# Fitting a nanobody to a STAS/SEC14 domain

A tryptophan sits in one of the helices of our target, a bacterial STAS/SEC14 domain-containing protein. Its indole offers a broad ring for packing and an NH for hydrogen bonding, while nearby loops mix aromatic and charged side chains.

Target sequence: MLTTITNLPDNIVGVSATGKVTAQDYERVLIPLIEEKLKRHKKLSCLYQLGPDFEGFEPAALWNDASIGMRHPFSWTRIACVTDVDWIFNTTKAFGFLSAGHMRVFRNAELEAATKWIIEAD

Starting nanobody (VHH): QLQLVESGGGLVQAGGSLRLSCTASGFQPIMGWFRQGPGKEREFVASIVSIGSVTYYADSVKGRFTISRDNAKNTLYLQMNSLKSEDTAVYYCATPRGYPPNIRKPSNYGYWGKGTRVTVSS

Co-folded model of the target and the binder:
């Protein structure tokens, strides 16, 4: 499940993952959010949190993630990935659109630092 | 449909070496080796994440086993050195469905080869 993170500047896409992340989460939450904000902003930053209750990505969700990178390859300023999943933390290109921007990976204990860093891009 | 074919198992004396291979029918971003000893449950041995070339090992094989990959051939290798009788098992090549929360957990893997037997004699 993806939910939006509130109280962020309008040029920041913020989402938090709990449980399994599905193709529908991308289609109904993430993709519409990105595309609506791109109507108002030429570049976005992203705060993508894989919370403590995160249980993985379904295969179909990874296809939708890759499509964001192909559609919007130059739309990204900063990307903060927040996760305690070790193999994701240690991988520099875990998500399809992360290669399009300046990416940093944080632990969930560092969520405040991640949020501060992503806001400073403005 | 994904096909995983292991090879290279056999009988070897303790202290000896053996190299296992696994050929996948297509590119797999995460691949792993698991093993099942007599009367035991399937346990994690090693894994490789092709993006970033990140590897993980069970504590019991660190320093003795090396996982590697030939991307051109879609082939995963396990170099096993300093073999012990406790390494006697059927060795399985496996891939997860999607992006798992725990790369070491057999239940996160959806595709399995038939296995190759390794017997370590004293």
């Amino acid at each position: 499940m993806l939910t939006t993170i509130t109280n962020l500047p309008d040029n920041i896409v913020g989402v938090s993952a709990t449980g399994k992340v599905t193709a529908q989460d991308y289609e109904r939450v993430l993709i519409p959010l990105i595309e609506e904000k791109l109507k108002r902003h030429k570049k976005l930053s992203c705060l993508y949190q894989l919370g403590p209750d995160f249980e993985g990505f379904e295969p179909a969700a990874l296809w939708n993630d890759a499509s964001i990178g192909m559609r919007h390859p130059f739309s990204w300023t900063r990307i903060a990935c927040v996760t305690d999943v070790d193999w994701i933390f240690n991988t520099t290109k875990a998500f399809g659109f992360l290669s399009a921007g300046h990416m940093r990976v944080f632990r969930n204990a560092e969520l405040e630092a991640a949020t501060k860093w992503i806001i400073e891009a403005d | 449909q994904l096909q995983l074919v292991e090879s290279g198992g056999g009988l070897v004396q303790a202290g000896g070496s053996l190299r296992l291979s696994c050929t996948a029918s297509g590119f797999q971003p995460i691949m792993g080796w698991f093993r099942q000893g007599p009367g035991k449950e399937r346990e994690f041995v090693a894994s490789i994440v092709s993006i970033g070339s990140v590897t993980y090992y069970a504590d019991s094989v660190k320093g003795r086993f090396t996982i590697s990959r030939d991307n051109a051939k879609n082939t995963l290798y396990l170099q096993m050195n300093s073999l012990k009788s406790e390494d006697t098992a059927v060795y399985y090549c496996a891939t997860p469905r999607g992006y798992p929360p725990n790369i070491r957990k057999p239940s996160n893997y959806g595709y399995w080869g038939k296995g190759t037997r390794v017997t370590v004699s004293s």

All structures and outcomes here are computed predictions, and none has been tested experimentally. Numbering runs sequentially along each chain and follows no antibody scheme. Each mutant is built from and compared with the reference, the best design so far. The first reference is the starting nanobody, which cannot be placed on the target with confidence.

## 1. I51->Y, Y56->V and G98->K

This mutant puts a ring into the binder's CDR2, removes one just past that loop and adds a positive charge to CDR3. None of the old residues has contacts we can trust. The predicted effect on binding is detrimental, and the start remains the reference. The mutant has no reliable pose either, and we cannot apportion blame among the three mutations.

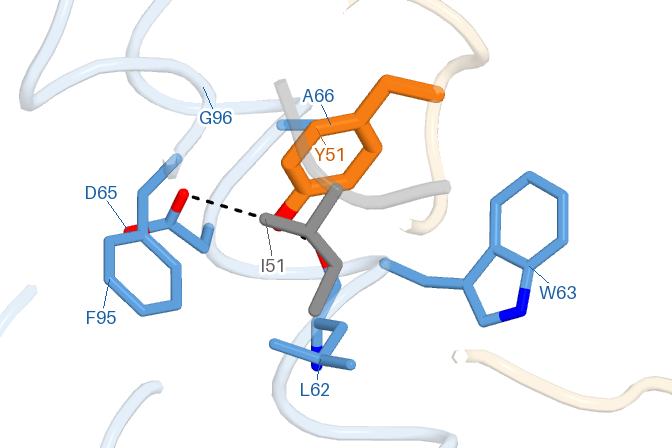
I51->Y near target L62, W63 and F95, with the old binder laid onto the new pose, the old side chain gray, the new one orange and target residues blue. In every panel, a dashed line is a polar contact in that particular model; some don't hold up in repeat predictions, and the text doesn't count them.

## 2. Y99->M

A flexible thioether replaces a CDR3 tyrosine whose partners are undefined. With methionine in place, the nanobody is expected to bind more loosely, so Y99 stays. The pose is still uncertain, and I can only guess that the ring is useful.

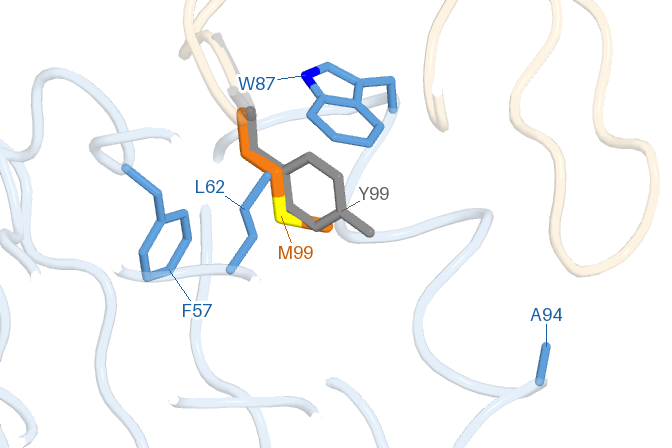
Y99->M with target F57, L62, W87 and A94.

## 3. P100->A

The next CDR3 residue, also without assignable contacts, goes from proline to alanine. Following this mutation, predicted binding is reduced, and we keep P100. Proline restricts the backbone and may shape the loop, but there is no dependable pose to check this against.

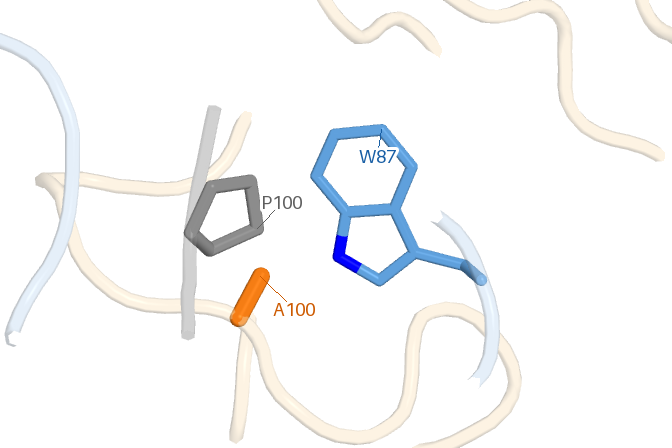
P100->A beside target W87.

## 4. Y56->W

Binder Y56, still unplaced, trades its phenol for a larger indole. There is reason to expect that this makes binding weaker, and the reference stands. No convincing pose emerges, so contacts cannot explain the loss.

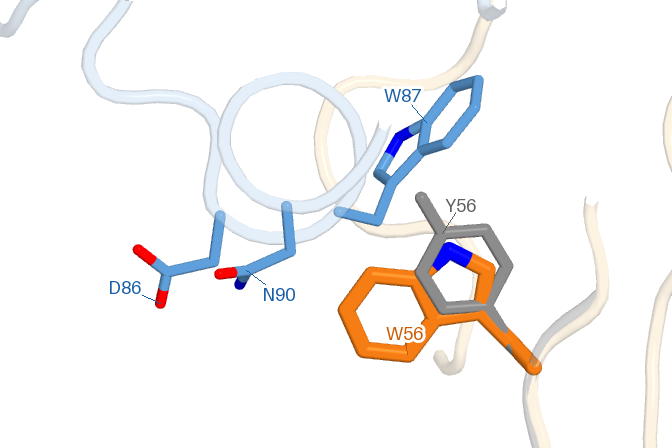
Y56->W near target D86, W87 and N90, with the old binder laid onto the new pose.

## 5. G98->A

Binder G98, with no known partner, gains a methyl group. The computed effect on binding is unfavorable, so alanine is dropped. The complex remains ill defined; perhaps the methyl costs backbone freedom without reaching anything useful.

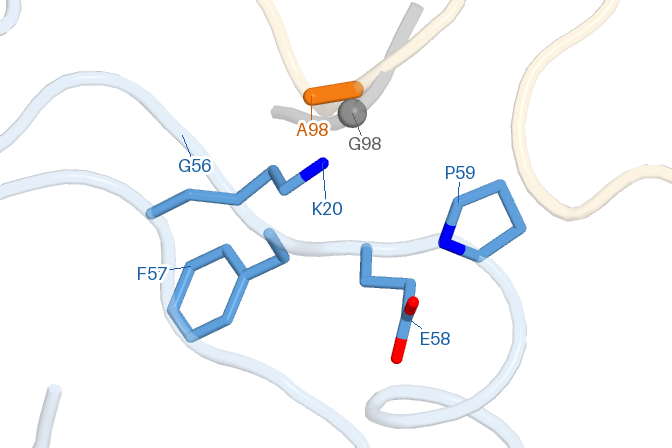
G98->A near target K20, F57 and E58, with the old binder laid onto the new pose.

## 6. G98->D

The same glycine now takes a short acidic side chain. With aspartate in place, the nanobody is predicted to bind more tightly, and this mutant becomes the reference.

We now have a credible pose, in which binder D98 lies against K20 in a target loop and forms a salt bridge with it. That pairing probably gives CDR3 a point of attachment that neither glycine nor alanine can supply.

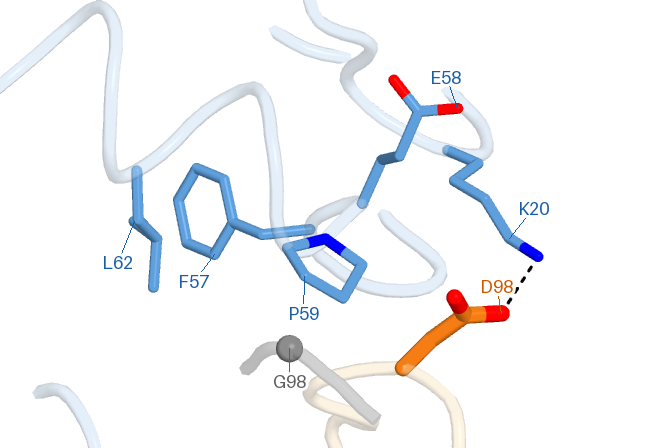
G98->D with target K20, F57, E58 and P59.

## 7. P29->L, G52->A and P106->I

Each CDR receives an aliphatic side chain. Beforehand, binder G52 only grazes target A94, and neither proline makes a lasting contact. Following these mutations, predicted binding is greatly enhanced, and all three pass into the new reference.

Binder L29 brushes target L62 and W87, and A52 rests against target T91, while I106 finds no steady partner. The binder's unchanged I51 also picks up target F95. Better nonpolar coverage of the target's helices is a plausible cause, though no single mutation can claim the gain.

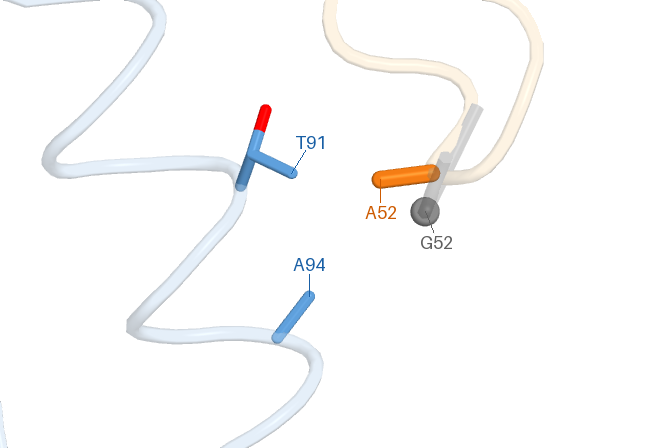
G52->A with target T91 and A94.

## 8. V49->T

V49, at the start of CDR2, leans on target W87. Threonine keeps the branched shape but swaps a methyl for a hydroxyl. We have reason to expect much weaker binding, so valine stays. T49 still touches the tryptophan, which suggests a chemical penalty: a hydroxyl against the indole may give up water without gaining a hydrogen bond.

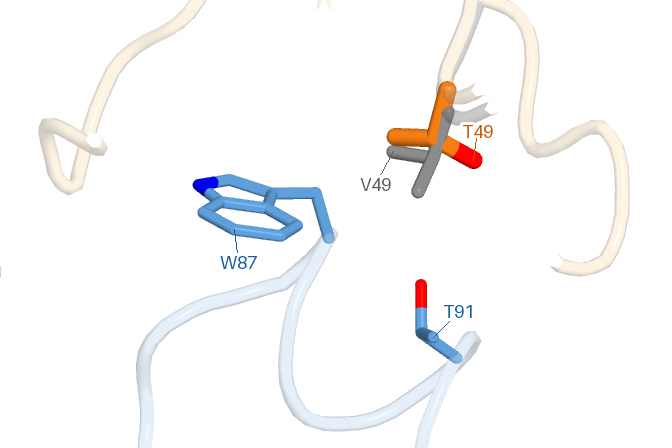
V49->T with target W87 and T91.

## 9. I103->W

I103 in CDR3 also sits against target W87, and here it becomes a tryptophan itself. The modelled effect on binding is severely detrimental, and I103 is retained. The mutant can no longer be placed reliably, possibly because a second indole is too bulky for the space.

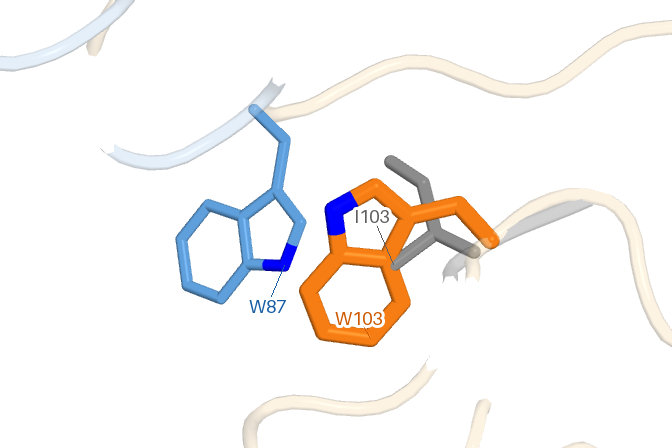
I103->W beside target W87, with the mutant laid onto the earlier pose.

## 10. P101->M

P101 in CDR3 nestles against target F54, E55, G56 and V85. Once methionine replaces it, the nanobody is expected to bind far more loosely, so we keep the proline. M101 holds those contacts except for target G56, and elsewhere binder Y56 loses touch with target D86. I suspect the compact, rigid ring sets a loop shape on which other contacts depend.

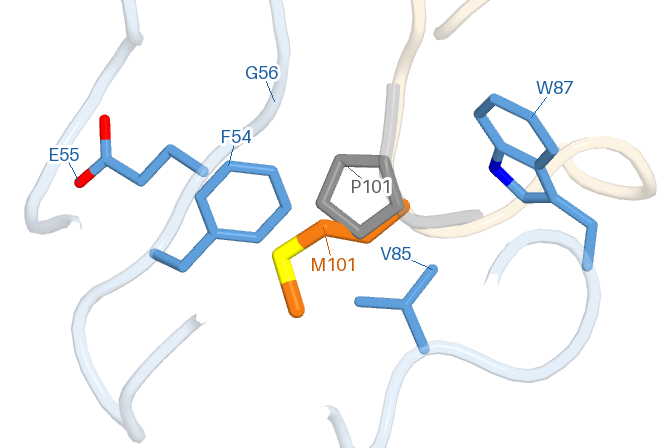
P101->M with target F54, E55, G56 and V85.

## 11. P100->I

The backbone of binder P100 now has a defined hydrogen bond to target W87. Following the change to isoleucine, predicted binding is sharply reduced, and the reference is unchanged. The pose becomes uncertain too. Since both small alanine and bulky isoleucine do worse here, proline's backbone constraint probably matters more than its size.

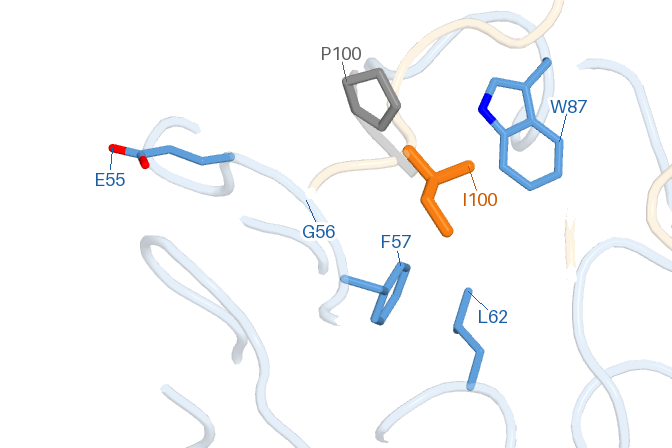
P100->I with target F57, L62 and W87.

## 12. D98->G

This mutation returns binder position 98 to glycine, removing the side chain that pairs with target K20. There is reason to expect far weaker binding, so D98 stays. No trustworthy pose survives, which suggests that the mutations of mutant 7 still depend on a foothold here.

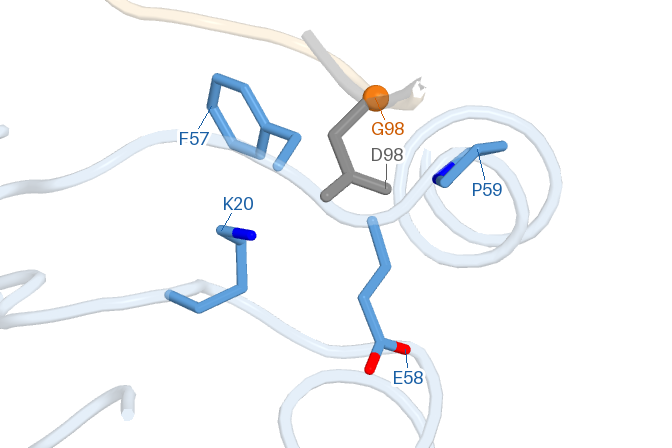
D98->G near target K20, F57 and E58, with the mutant laid onto the earlier pose.

## 13. S53->D

S53 in CDR2 has no persistent contact with the target, and aspartate adds a negative charge there. The predicted effect on binding is favorable, making this the new reference. D53 has no persistent contact either, so the contacts leave the gain unexplained. An influence on the CDR2 turn is one possibility.

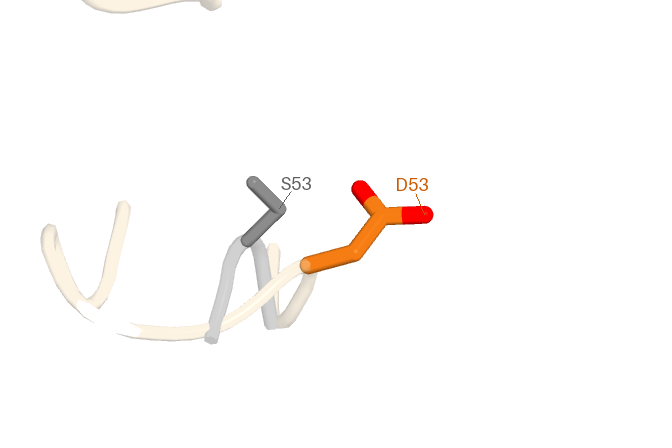
S53->D, with no target residue close enough to draw.

## 14. V49->I, R97->L and Y99->V

Binder V49 touches target W87, and R97 in CDR3 skims target P59. Binder Y99 makes a backbone-to-backbone hydrogen bond with target F57 and fits against F57, P59, L62 and W87. With all three replaced, the nanobody is predicted to bind more loosely, and none of the mutations is kept.

I49 and L97 have the same partners as before. V99 preserves the backbone bond but no longer reaches target P59. Elsewhere, binder P101 gains a backbone hydrogen bond to target W87, while binder I51 loses target T91. Losing the aromatic ring may be the cost, in line with Y99->M, but the other mutations could contribute.

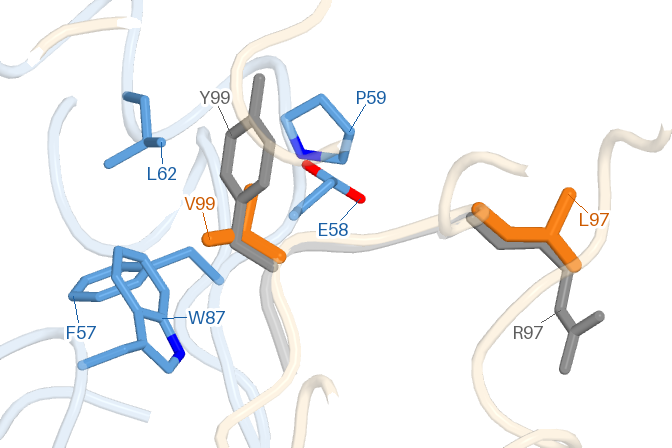
Y99->V and R97->L with target F57, P59, L62 and W87.

## 15. Y56->F

Binder Y56 lies against target W87 and hydrogen bonds both to that residue's backbone and to target N90. Phenylalanine removes only the hydroxyl. Following this mutation, computed binding is greatly reduced, so tyrosine stays. F56 still makes contact, with target D86 and W87, but both hydrogen bonds are gone. The hydroxyl therefore appears to supply much of this position's value.

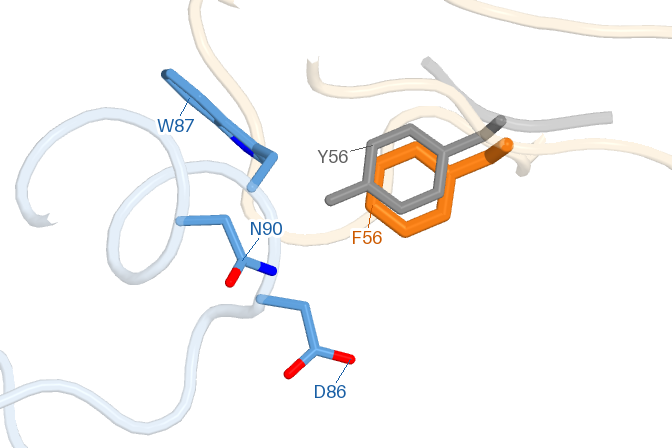
Y56->F with target D86, W87 and N90.

## 16. V49->N

Binder V49, against target W87, now becomes a polar amide. We can expect this to make binding much weaker, and valine is again retained. The mutant has no settled pose. Together with the threonine result, this suggests that this side of the indole needs a nonpolar neighbor.

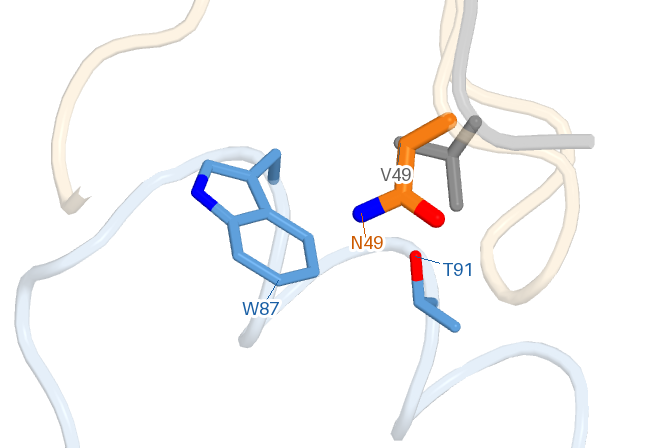
V49->N near target W87 and T91, with the mutant laid onto the earlier pose.

## 17. D98->Y

Binder D98, which rests on target K20 and forms the salt bridge, is exchanged for a neutral aromatic. The predicted effect on binding is roughly neutral, and the reference keeps aspartate.

Y98 loses the salt bridge but spreads across target K20, F57 and E58. The wider packing seems to compensate, so negative charge looks dispensable. What aspartate and tyrosine share is a side chain that engages the lysine.

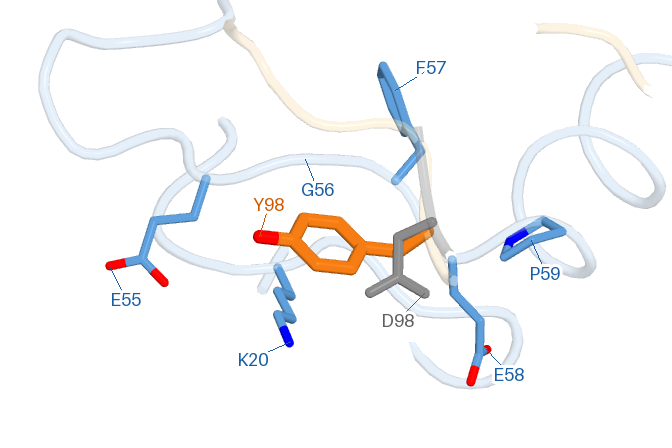
D98->Y with target K20, F57 and E58.

## 18. Y56->A

Alanine strips binder Y56 of both the ring that meets target W87 and the hydroxyl that bonds to the W87 backbone and N90. With this truncation, the nanobody is expected to bind far more loosely, and the reference stands. A56 makes no stable contact, which likely accounts for the loss. A new backbone hydrogen bond from binder P101 to target W87 is apparently too little to offset it.

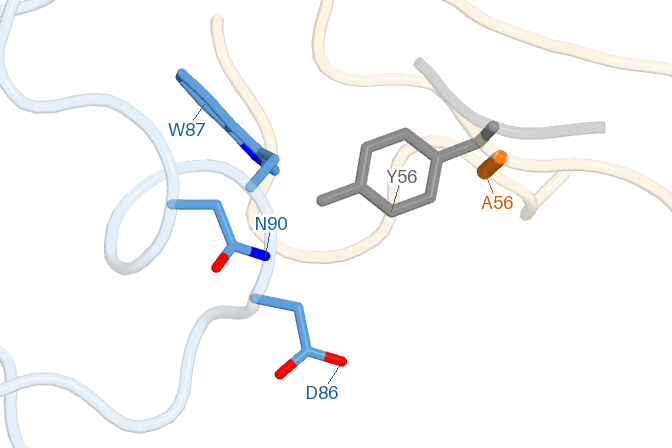
Y56->A with target D86, W87 and N90.

## The resulting design and what the target asks for

The best design is mutant 13, which carries P29->L, G52->A, S53->D, G98->D and P106->I. It is predicted to bind far better than the start, although its modelled interface is only moderately confident.

Final sequence: QLQLVESGGGLVQAGGSLRLSCTASGFQLIMGWFRQGPGKEREFVASIVSIADVTYYADSVKGRFTISRDNAKNTLYLQMNSLKSEDTAVYYCATPRDYPPNIRKISNYGYWGKGTRVTVSS

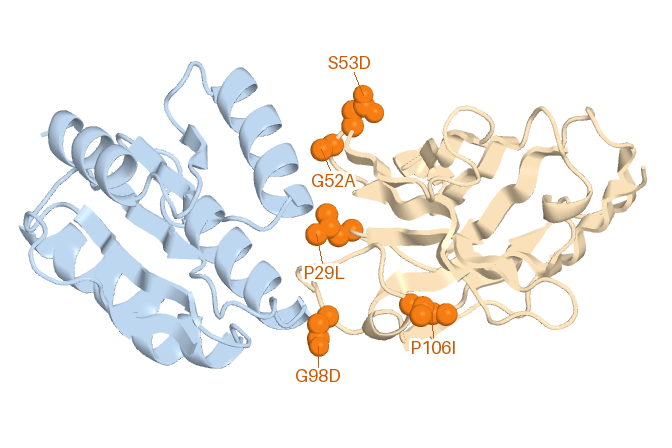
The final complex, with the target pale blue, the binder pale orange and the side chains that differ from the start as orange spheres.

Above all, the predictions favor a snug, nonpolar collar around target W87, formed by binder L29, I30, V49, V54, Y56, Y99 and I103. Position 49 does best with valine and 103 with isoleucine, among the residues tried. Position 56 calls for tyrosine, whose ring joins the collar while its hydroxyl reaches the target's W87 backbone and N90. Binder I51 and A52 extend the packing to target T91, and I51 also covers F95.

Along the target's loops, the predictions favor a CDR3 with tyrosine at 99, backbone-paired to target F57, and prolines at 100 and 101. Binder position 98 needs a side chain that engages target K20, by salt bridge or aromatic packing. Aspartate is preferred to serine at binder position 53, for no reason visible in the contacts.

The changes to avoid, on these predictions, are polar groups at binder position 49, a bulky aromatic at 103, glycine or alanine at 98, replacement of P100 or P101, and loss of the Y56 hydroxyl.